# Reading a Helical Surface Through Its Aromatic Patch

Phe65 is the residue to notice first on this target: a greasy aromatic ring on the outside of a helix, where a binder can cover it. Tyr62 and His69 lie close by, acidic Asp34 and Asp73 offer negative charge, and Lys44 and Lys55 offer positive charge.

The target is a toxin-antitoxin system protein from Eubacteriales, and the sequence shown may be one domain of it. The binder is an antibody Fv, numbered sequentially along each chain. All structures and outcomes here are computed, not measured.

Target: MSISKEKFDEIKSRYSTLLILEADPIEALNFVHDLLYAEADAIKENEPYATVSIKRLESAAYEVFALGHEVEDLI

Starting antibody: VH: QVQLQESGPGLVKPSETLSLTCAVSGYSISRLYGLGWIRQPPGKGLEWIGSILAGRYTNYNPSLKSRVTISVDTSKNQFSLKLSSVTAADTAVYYCAGKRLKEDYIENWGQGTLVTVSS VL: QSVLTQPPSVSAAPGQKVTISCSGSSSNIGDNDVSWYQQLPGTAPKKLIYDNSNRPSGIPDRFSGSKSGTSATLGITGLQTGDEADYYCGTYTTFSELVFGGGTKLEIK

Co-folded model of the target and the binder:
Amino acid sequence: MSISKEKFDEIKSRYSTLLILEADPIEALNFVHDLLYAEADAIKENEPYATVSIKRLESAAYEVFALGHEVEDLI
Amino acid sequence: QVQLQESGPGLVKPSETLSLTCAVSGYSISRLYGLGWIRQPPGKGLEWIGSILAGRYTNYNPSLKSRVTISVDTSKNQFSLKLSSVTAADTAVYYCAGKRLKEDYIENWGQGTLVTVSS
Amino acid sequence: QSVLTQPPSVSAAPGQKVTISCSGSSSNIGDNDVSWYQQLPGTAPKKLIYDNSNRPSGIPDRFSGSKSGTSATLGITGLQTGDEADYYCGTYTTFSELVFGGGTKLEIK
Repeated sequence: MSISKEKFDEIKSRYSTLLILEADPIEALNFVHDLLYAEADAIKENEPYATVSIKRLESAAYEVFALGHEVEDLI
Repeated sequence: QVQLQESGPGLVKPSETLSLTCAVSGYSISRLYGLGWIRQPPGKGLEWIGSILAGRYTNYNPSLKSRVTISVDTSKNQFSLKLSSVTAADTAVYYCAGKRLKEDYIENWGQGTLVTVSS
Repeated sequence: QSVLTQPPSVSAAPGQKVTISCSGSSSNIGDNDVSWYQQLPGTAPKKLIYDNSNRPSGIPDRFSGSKSGTSATLGITGLQTGDEADYYCGTYTTFSELVFGGGTKLEIK
């Protein structure tokens, strides 16, 4: 089960630099965060009893957010 | 240390929009994973209004969802609450709250601001 | 009506201990971590326990938390008059909604 194409395109549109040679790594990580969180939300709406999968996706989204700030501190 | 401070009108007329701002100091708002609003009617318990995650992913209390907007202004290090079409039932102390980047808990609450909806 | 159930009040003498229960369901406490908040009279709440049993910096170890199944418990030992406050449990639901207990007033007598 996956997020809709409309939701994917909405999220992708937030990150204007993803397709440019000098893509901002912070924007790339934010895009990954948003996809993970949106997938968790889609599962909640369609398969709410899949709580382990929902929790794992939400935890991964948080870790990507945290990684983005570790990367930001290095650059 | 993260510090949060609510501001806004303490008196709002019925049917109008309650509007509050939370100013964050001591930390960049962009590093707070979760930002939220909680309210407490006088003499009653805490009620979560809504949260915004990573500055952009909103989740609202279903009982309030049609009337709530939370937004972030990173340039001012602030986030806001708008609650439309208020009634006397919306009279409460309103708290803003935030969660720091590397800790899985809400570290600080704002001091709270009483908003009275008076007809 | 609170999603999480707490006793309305508990009381004990200085130096004694109390526990405060928080009862929920599989869709909130069962699957998610519990936090506890202390609200002293006239003040904002502050986080007392997070991730079921962890204390933020500055919270003395006489405050403890635990979770079993769909219930959580806050323990307070060595009670002091300054502990007189309202105590709230909080957690997330499966749908990432933050829910609180109704609050427990601790009276030191």

In the starting model, heavy-chain Tyr33, Ala54 and Leu101 all cover Phe65, heavy-chain Arg31 and Arg56 pair with Asp73 and Asp34, and the light chain reaches Lys44, Thr51 and Glu58. Each round tests mutations on the parent sequence, the best design so far, which changes only when a variant outranks it.

## The Aromatic Patch and Its Acidic Neighbors

Round 1 combines heavy-chain R31Y in CDR-H1 with light-chain T94E in CDR-L3. The pair ranks far worse, and the parent sequence stands. Arg31 had packed against His69 and formed a salt bridge with Asp73, while Thr94 only grazed Lys44, Pro48 and Thr51. The variant has no reliable modelled pose, so its new contacts are unknown. Tyrosine cannot replace arginine's positive charge opposite Asp73, which probably contributes.

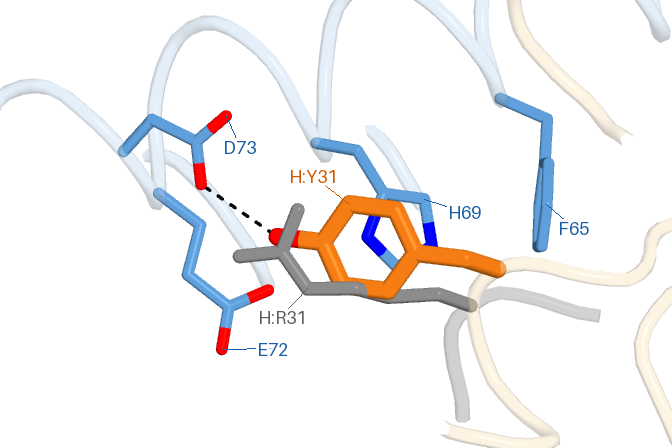
Heavy-chain R31Y near target Phe65, His69, Glu72 and Asp73, with the old side chain gray, the new one orange and the target residues blue. These views use one predicted model apiece and draw its polar contacts as dashes; the discussion ignores those that don't recur across predictions.

Round 2 brings two charge reversals in the heavy chain, R56E in CDR-H2 and R100E in CDR-H3. Together they are predicted to impair binding, and neither is kept. Arg56 had hydrogen-bonded to Tyr15 and formed a salt bridge with Asp34, despite lying near the like-charged Arg14; Arg100 made only slight contact with Tyr62. A glutamate at position 56 would likely repel Asp34, though the model gives no dependable placement for it.

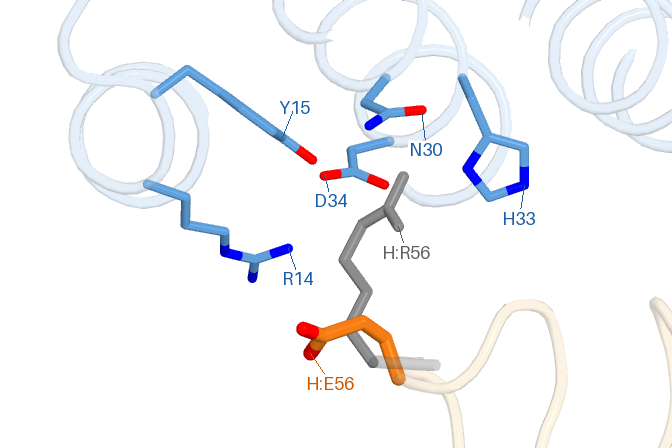
Heavy-chain R56E near target Arg14, Tyr15, Asn30, His33 and Asp34.

Round 3 joins heavy-chain Y33N in CDR-H1 to light-chain D31Y in CDR-L1. The modelled interface deteriorates greatly, so the parent sequence is unchanged. Tyr33 had covered His33, Tyr62 and Phe65 and hydrogen-bonded to His33; Asp31 had packed on Thr51. Asparagine has no aromatic ring to lay against that patch, a likely part of the loss, but the light-chain change may also matter.

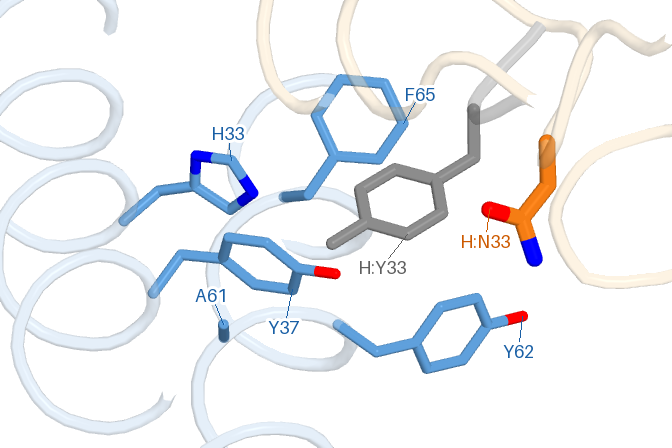
Heavy-chain Y33N near target His33, Tyr37, Ala61, Tyr62 and Phe65.

Round 4 enlarges two heavy-chain side chains, with A54V in CDR-H2 and L101F in CDR-H3. This variant ranks far worse and is dropped. Ala54 had sat against Phe65, and Leu101 had packed on Phe65, Ala66 and His69 while its backbone hydrogen-bonded to Tyr62. No trustworthy pose shows what replaced these contacts. Valine is bulkier than alanine, so crowding at Phe65 may contribute, but the pair does not reveal which mutation costs more.

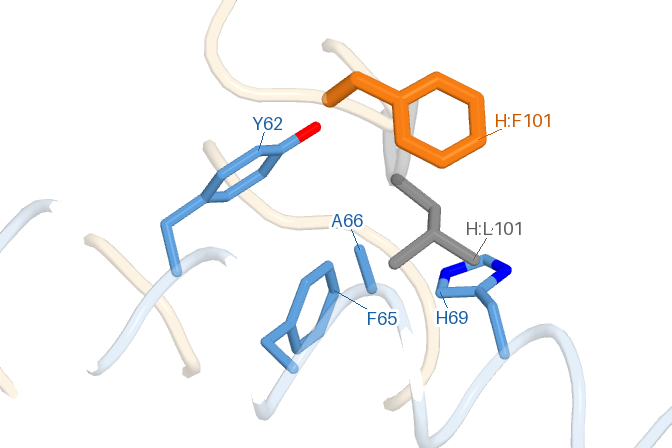
Heavy-chain L101F near target Tyr62, Phe65, Ala66 and His69.

## CDR-H1 and the Light-Chain Edge

Round 5 places two tryptophans side by side in CDR-H1, heavy-chain R31W and L32W. They are predicted to impair binding, and the parent sequence remains. Trp31 still packs on His69 but loses the salt bridge to Asp73. Trp32 gains only a faint touch on Phe65, where Leu32 had no steady contact. Elsewhere, Ala54 reaches His33, Arg56 hydrogen-bonds to Asn30 and Lys102 to Ser59, yet Leu101 loses its packing on Phe65, Ala66 and His69. The missing charge at position 31 probably outweighs the added aromatic surface.

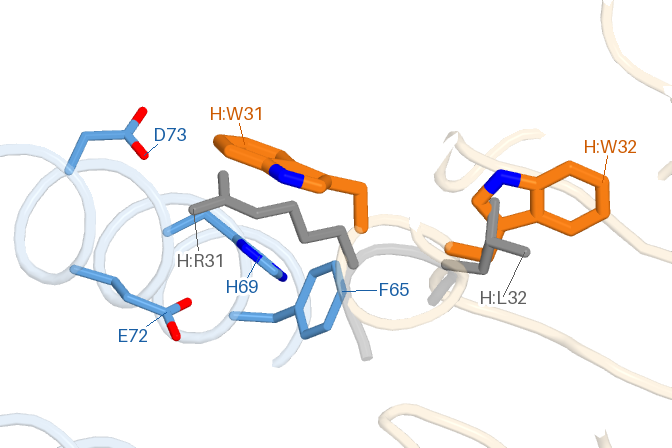
Heavy-chain R31W and L32W near target Phe65, His69, Glu72 and Asp73.

Round 6 pairs heavy-chain A54P in CDR-H2 with light-chain D31E in CDR-L1. The variant ranks worse, and both original residues stay. Ala54 had rested on Phe65 and Asp31 on Thr51, but the new contacts cannot be read with confidence. Glutamate keeps the negative charge on a longer side chain, while proline is bulkier than alanine. Either change could be responsible.

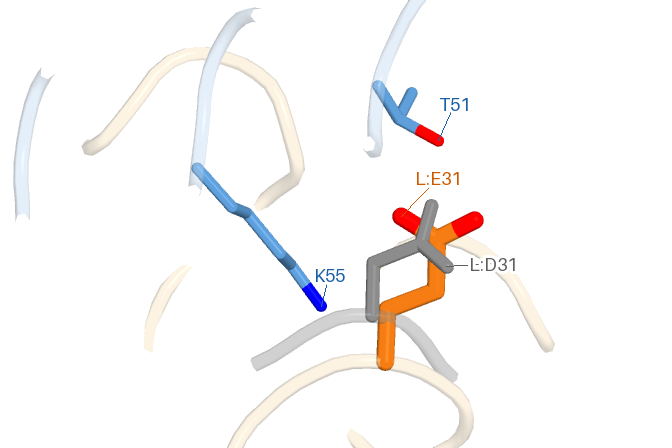
Light-chain D31E near target Thr51 and Lys55.

Round 7 tests heavy-chain Y33T in CDR-H1 alongside light-chain T94L in CDR-L3. The modelled interface deteriorates severely, and the pair is rejected. Tyr33 had supplied the ring over Tyr62 and Phe65 and the hydrogen bond to His33; Thr94 had made marginal contacts. Threonine retains a hydroxyl but lacks the ring, which is a plausible reason for the drop. No secure pose is available to test that reading.

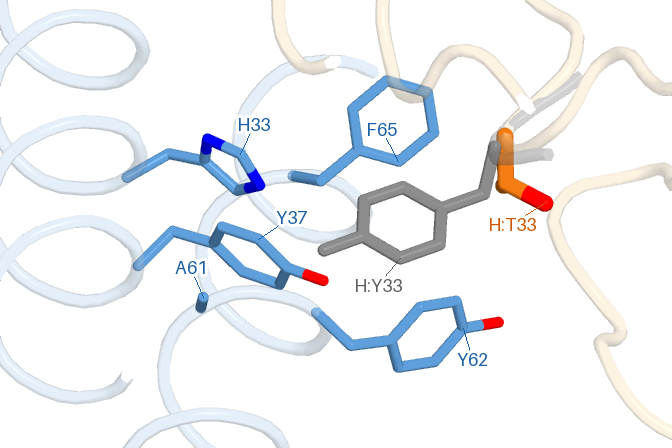
Heavy-chain Y33T, laid onto the earlier design's pose, near target His33, Tyr37, Ala61, Tyr62 and Phe65.

## CDR-H3 Beside Tyr62

Round 8 changes two CDR-H3 positions in the heavy chain, L101Q and E103M. The result ranks about level with the parent sequence, which is retained. Gln101 packs on Tyr62 but gives up leucine's contacts with Phe65, Ala66 and His69. Position 103 has no steady target contact before or after. Lys102 newly packs on Tyr62, perhaps offsetting some of the loss, while light-chain Phe95 leaves Lys44.

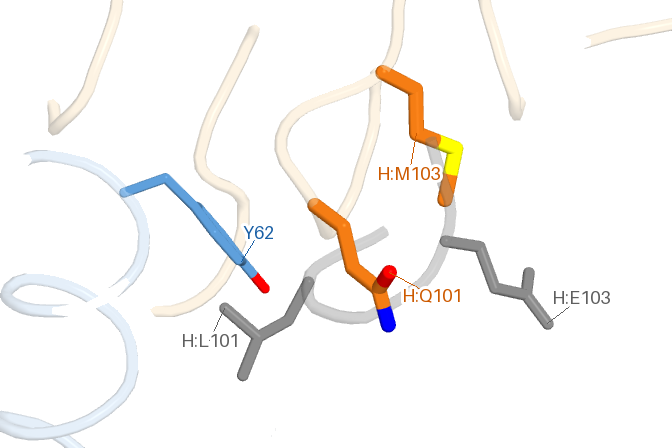
Heavy-chain L101Q and E103M near target Tyr62, with the old binder laid onto the new pose.

Round 9 combines heavy-chain L101D in CDR-H3 with light-chain F95Y in CDR-L3. Predicted binding is essentially unchanged, and the parent sequence carries on. Asp101 keeps only packing on Tyr62, but Lys102 now reaches both Ser59 and Tyr62. Tyr95 retains phenylalanine's contact with Lys44 and adds Pro48, as one might expect from a similar aromatic ring.

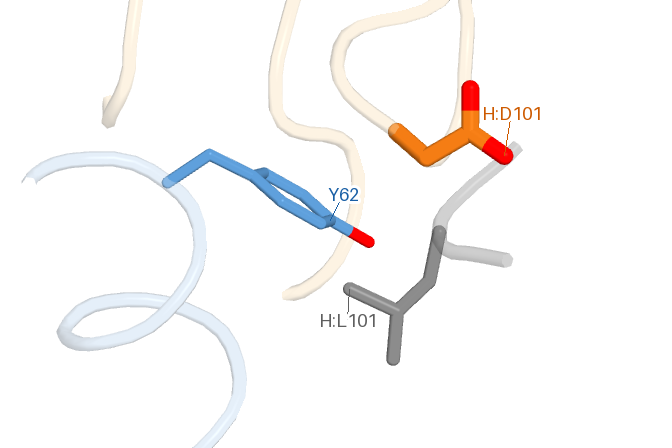
Heavy-chain L101D near target Tyr62, with the old binder laid onto the new pose.

Round 10 introduces two heavy-chain glycines, R56G in CDR-H2 and K99G in CDR-H3. The variant ranks far worse and goes no further. Arg56 had bonded to Tyr15 and Asp34, whereas Lys99 had no steady target contact. Glycine has no side chain to meet Asp34's charge, the likelier source of the damage, though the pairing leaves room for doubt and the model offers no firm pose.

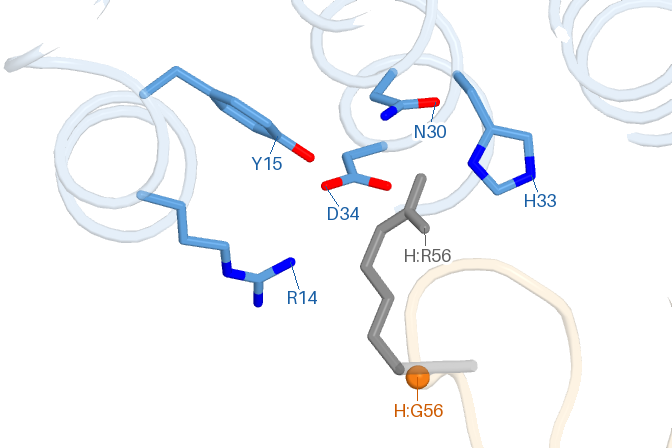
Heavy-chain R56G near target Arg14, Tyr15, Asn30, His33 and Asp34.

Round 11 tries heavy-chain S30G in CDR-H1 with L101I in CDR-H3. The modelled interface holds roughly steady, so neither mutation is adopted. The backbone at position 30 still hydrogen-bonds to His69, a contact that does not need serine's side chain. Ile101, similar in size and greasiness to leucine, still packs on Phe65, Ala66 and His69 but loses the backbone bond to Tyr62. Light-chain Thr94 also gains packing on Thr51.

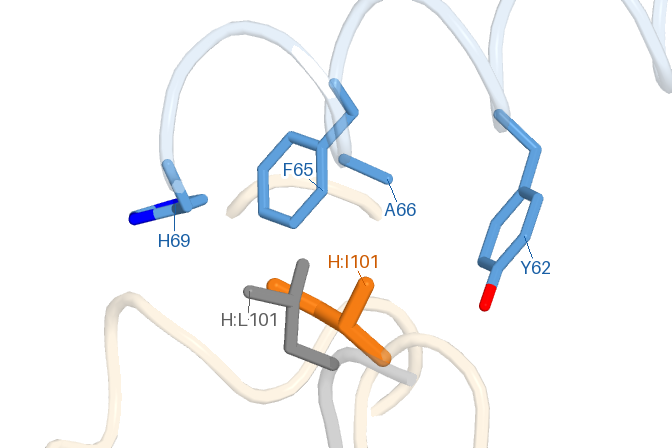
Heavy-chain L101I near target Tyr62, Phe65, Ala66 and His69.

## CDR-H2 at Tyr37 and CDR-H1 at Asp73

Round 12 joins heavy-chain Y57I in CDR-H2 to light-chain T93P in CDR-L3. The modelled interface improves, and both mutations enter the new parent sequence. Ile57 still packs on Tyr37, as tyrosine did, and position 93 has no steady contact in either version. Nearby, Thr94 now packs on Lys44, Phe95 shifts from Lys44 to Glu58, and Ser96 exchanges hydrogen bonds to Lys44 and Glu58 for one to Tyr37. These trades do not clearly explain the gain or divide the credit.

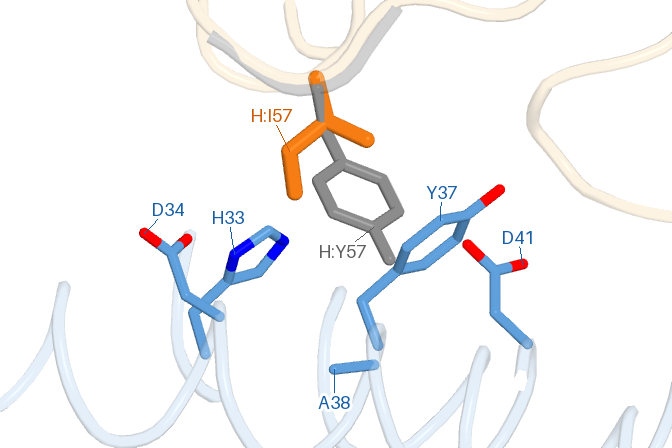
Heavy-chain Y57I near target His33, Asp34, Tyr37, Ala38 and Asp41.

Round 13 alters neighboring CDR-H1 residues, heavy-chain R31K and L32E. The combination is predicted to impair binding, leaving the parent sequence in place. Lys31 preserves both the packing on His69 and the salt bridge to Asp73, while Glu32 barely meets Phe65. Leu101 loses His69, Lys102 loses its salt bridge to Glu70 but packs on Tyr62, and light-chain Asp31 loses a backbone hydrogen bond to Lys55. The added negative charge may sit poorly near Glu72 and Asp73.

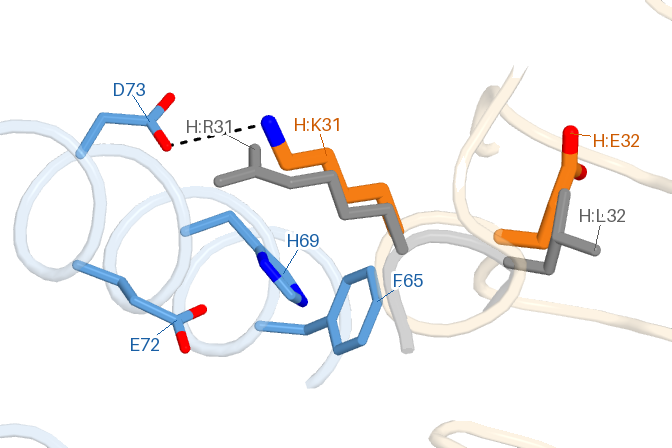
Heavy-chain R31K and L32E near target Phe65, His69, Glu72 and Asp73.

## CDR-H3, Lys55 and the Return to Tyr33

Round 14 combines heavy-chain K99Q and L101F, both in CDR-H3. This pair ranks better and becomes part of the parent sequence. Position 99 remains without a steady contact, and Phe101 only brushes Tyr62, where leucine had packed on Tyr62, Phe65, Ala66 and His69. Lys102 gains packing on Tyr62 but loses a backbone hydrogen bond there and its salt bridge to Glu70; light-chain Ser96 loses Tyr37. The visible contacts do not account for the improvement.

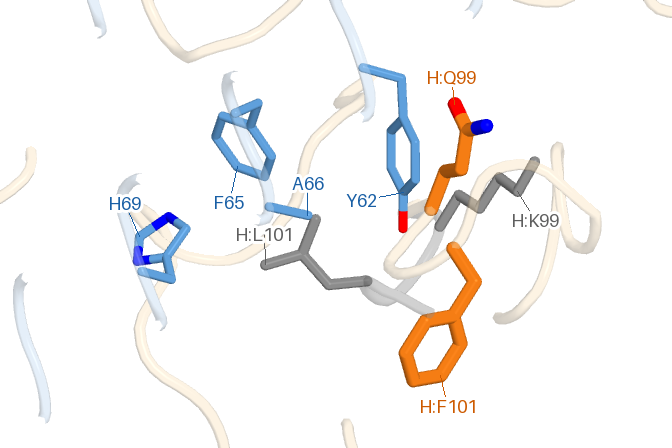
Heavy-chain L101F and K99Q near target Tyr62, Phe65, Ala66 and His69.

Round 15 pairs heavy-chain L32Q in CDR-H1 with F101P in CDR-H3. Binding is predicted to improve, so both mutations are carried forward. Gln32 touches Phe65 as lightly as leucine did, and Pro101 moves from a slight contact with Tyr62 to one with Lys55. Meanwhile, Asp104 forms a salt bridge with Lys55, a charge match that may help. Light-chain Tyr92 adds a backbone hydrogen bond to Lys55, and Asp31 shifts from Thr51 to Val52.

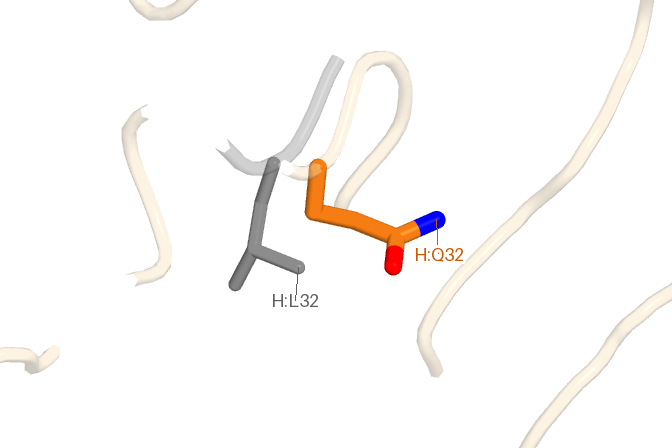
Heavy-chain L32Q, with no target residue close enough to be drawn.

Round 16 sets heavy-chain R31P in CDR-H1 beside D104F in CDR-H3. The variant ranks far worse, and the parent sequence is kept. Arg31 had packed on His69 and paired with Asp73, while Asp104 had paired with Lys55. Neither proline nor phenylalanine carries a charge to sustain those salt bridges, a probable cause of the decline. The losses cannot be apportioned, and the variant's pose is uncertain.

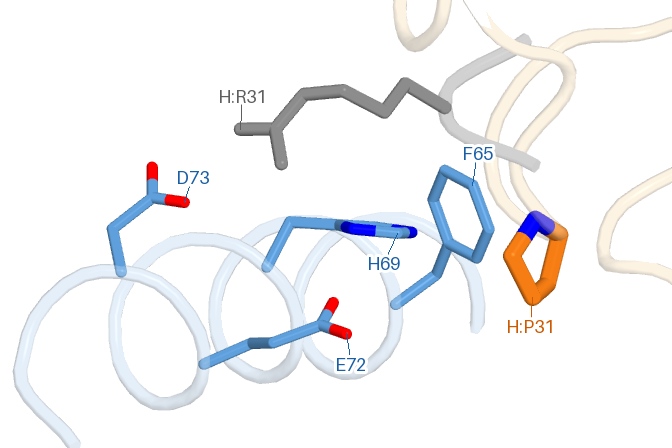
Heavy-chain R31P, laid onto the earlier design's pose, near target Phe65, His69, Glu72 and Asp73.

Round 17 removes polar groups through heavy-chain Y33F in CDR-H1 and light-chain T94V in CDR-L3. The modelled interface deteriorates sharply, and neither mutation is accepted. Phe33 still covers Tyr62 and Phe65 but loses its packing and hydrogen bond at His33. Val94 keeps Thr51 and Ile54 but loses the hydrogen bond to Lys44, and Lys102 no longer packs on Ser59. Losing both polar contacts is a reasonable explanation, without showing which matters more.

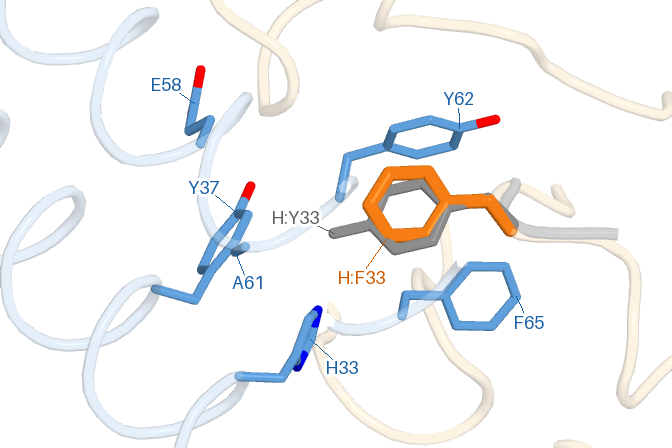
Heavy-chain Y33F near target His33, Tyr37, Glu58, Ala61, Tyr62 and Phe65.

## The Assembled Interface

The best-ranked design is the parent sequence from round 15. It carries heavy-chain L32Q, Y57I, K99Q and L101P, the last reached through phenylalanine, plus light-chain T93P. It ranks far better than the starting antibody, with a confident predicted interface.

Final antibody: VH: QVQLQESGPGLVKPSETLSLTCAVSGYSISRQYGLGWIRQPPGKGLEWIGSILAGRITNYNPSLKSRVTISVDTSKNQFSLKLSSVTAADTAVYYCAGQRPKEDYIENWGQGTLVTVSS VL: QSVLTQPPSVSAAPGQKVTISCSGSSSNIGDNDVSWYQQLPGTAPKKLIYDNSNRPSGIPDRFSGSKSGTSATLGITGLQTGDEADYYCGTYPTFSELVFGGGTKLEIK

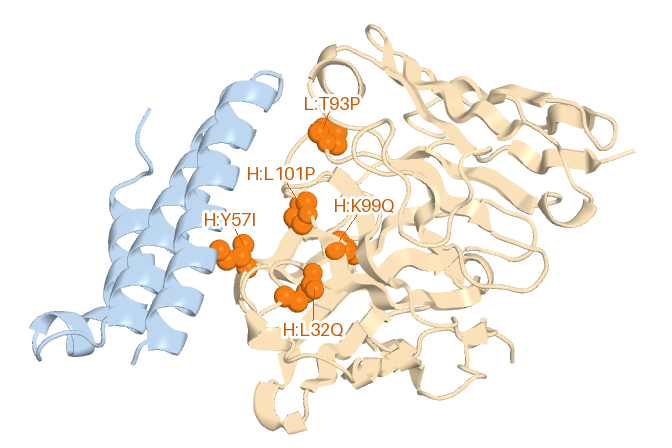
The whole final complex, with the target pale blue, the binder pale orange and the side chains that differ from the start shown as orange spheres.

## What This Target Wants from a Binder

The predictions favor a tyrosine at heavy-chain position 33, combining an aromatic face for Tyr62 and Phe65 with a polar group for His33. Asparagine, threonine and phenylalanine all accompany large losses, though always with a light-chain change. They also favor arginine at positions 31 and 56, facing Asp73 and Asp34. Lysine at 31 keeps the contacts but was tested only beside L32E, so its own effect is unresolved.

Small alanine at position 54 looks suited to Phe65; valine and proline appear only in losing pairs. Position 57 accepts greasy isoleucine against Tyr37. Position 101 is permissive, its value seeming to depend on its surroundings, and position 32 does well with neutral glutamine in the final context.

Toward Lys55 and Lys44, the predictions favor heavy-chain Asp104 and a polar light-chain Thr94, with light-chain Phe95 adding aromatic packing. The evidence for Asp104 and Thr94 is shared with other mutations. The clearest things to avoid are stripping charge from the arginines that face acids, placing negative charge near those acids, and trimming Tyr33.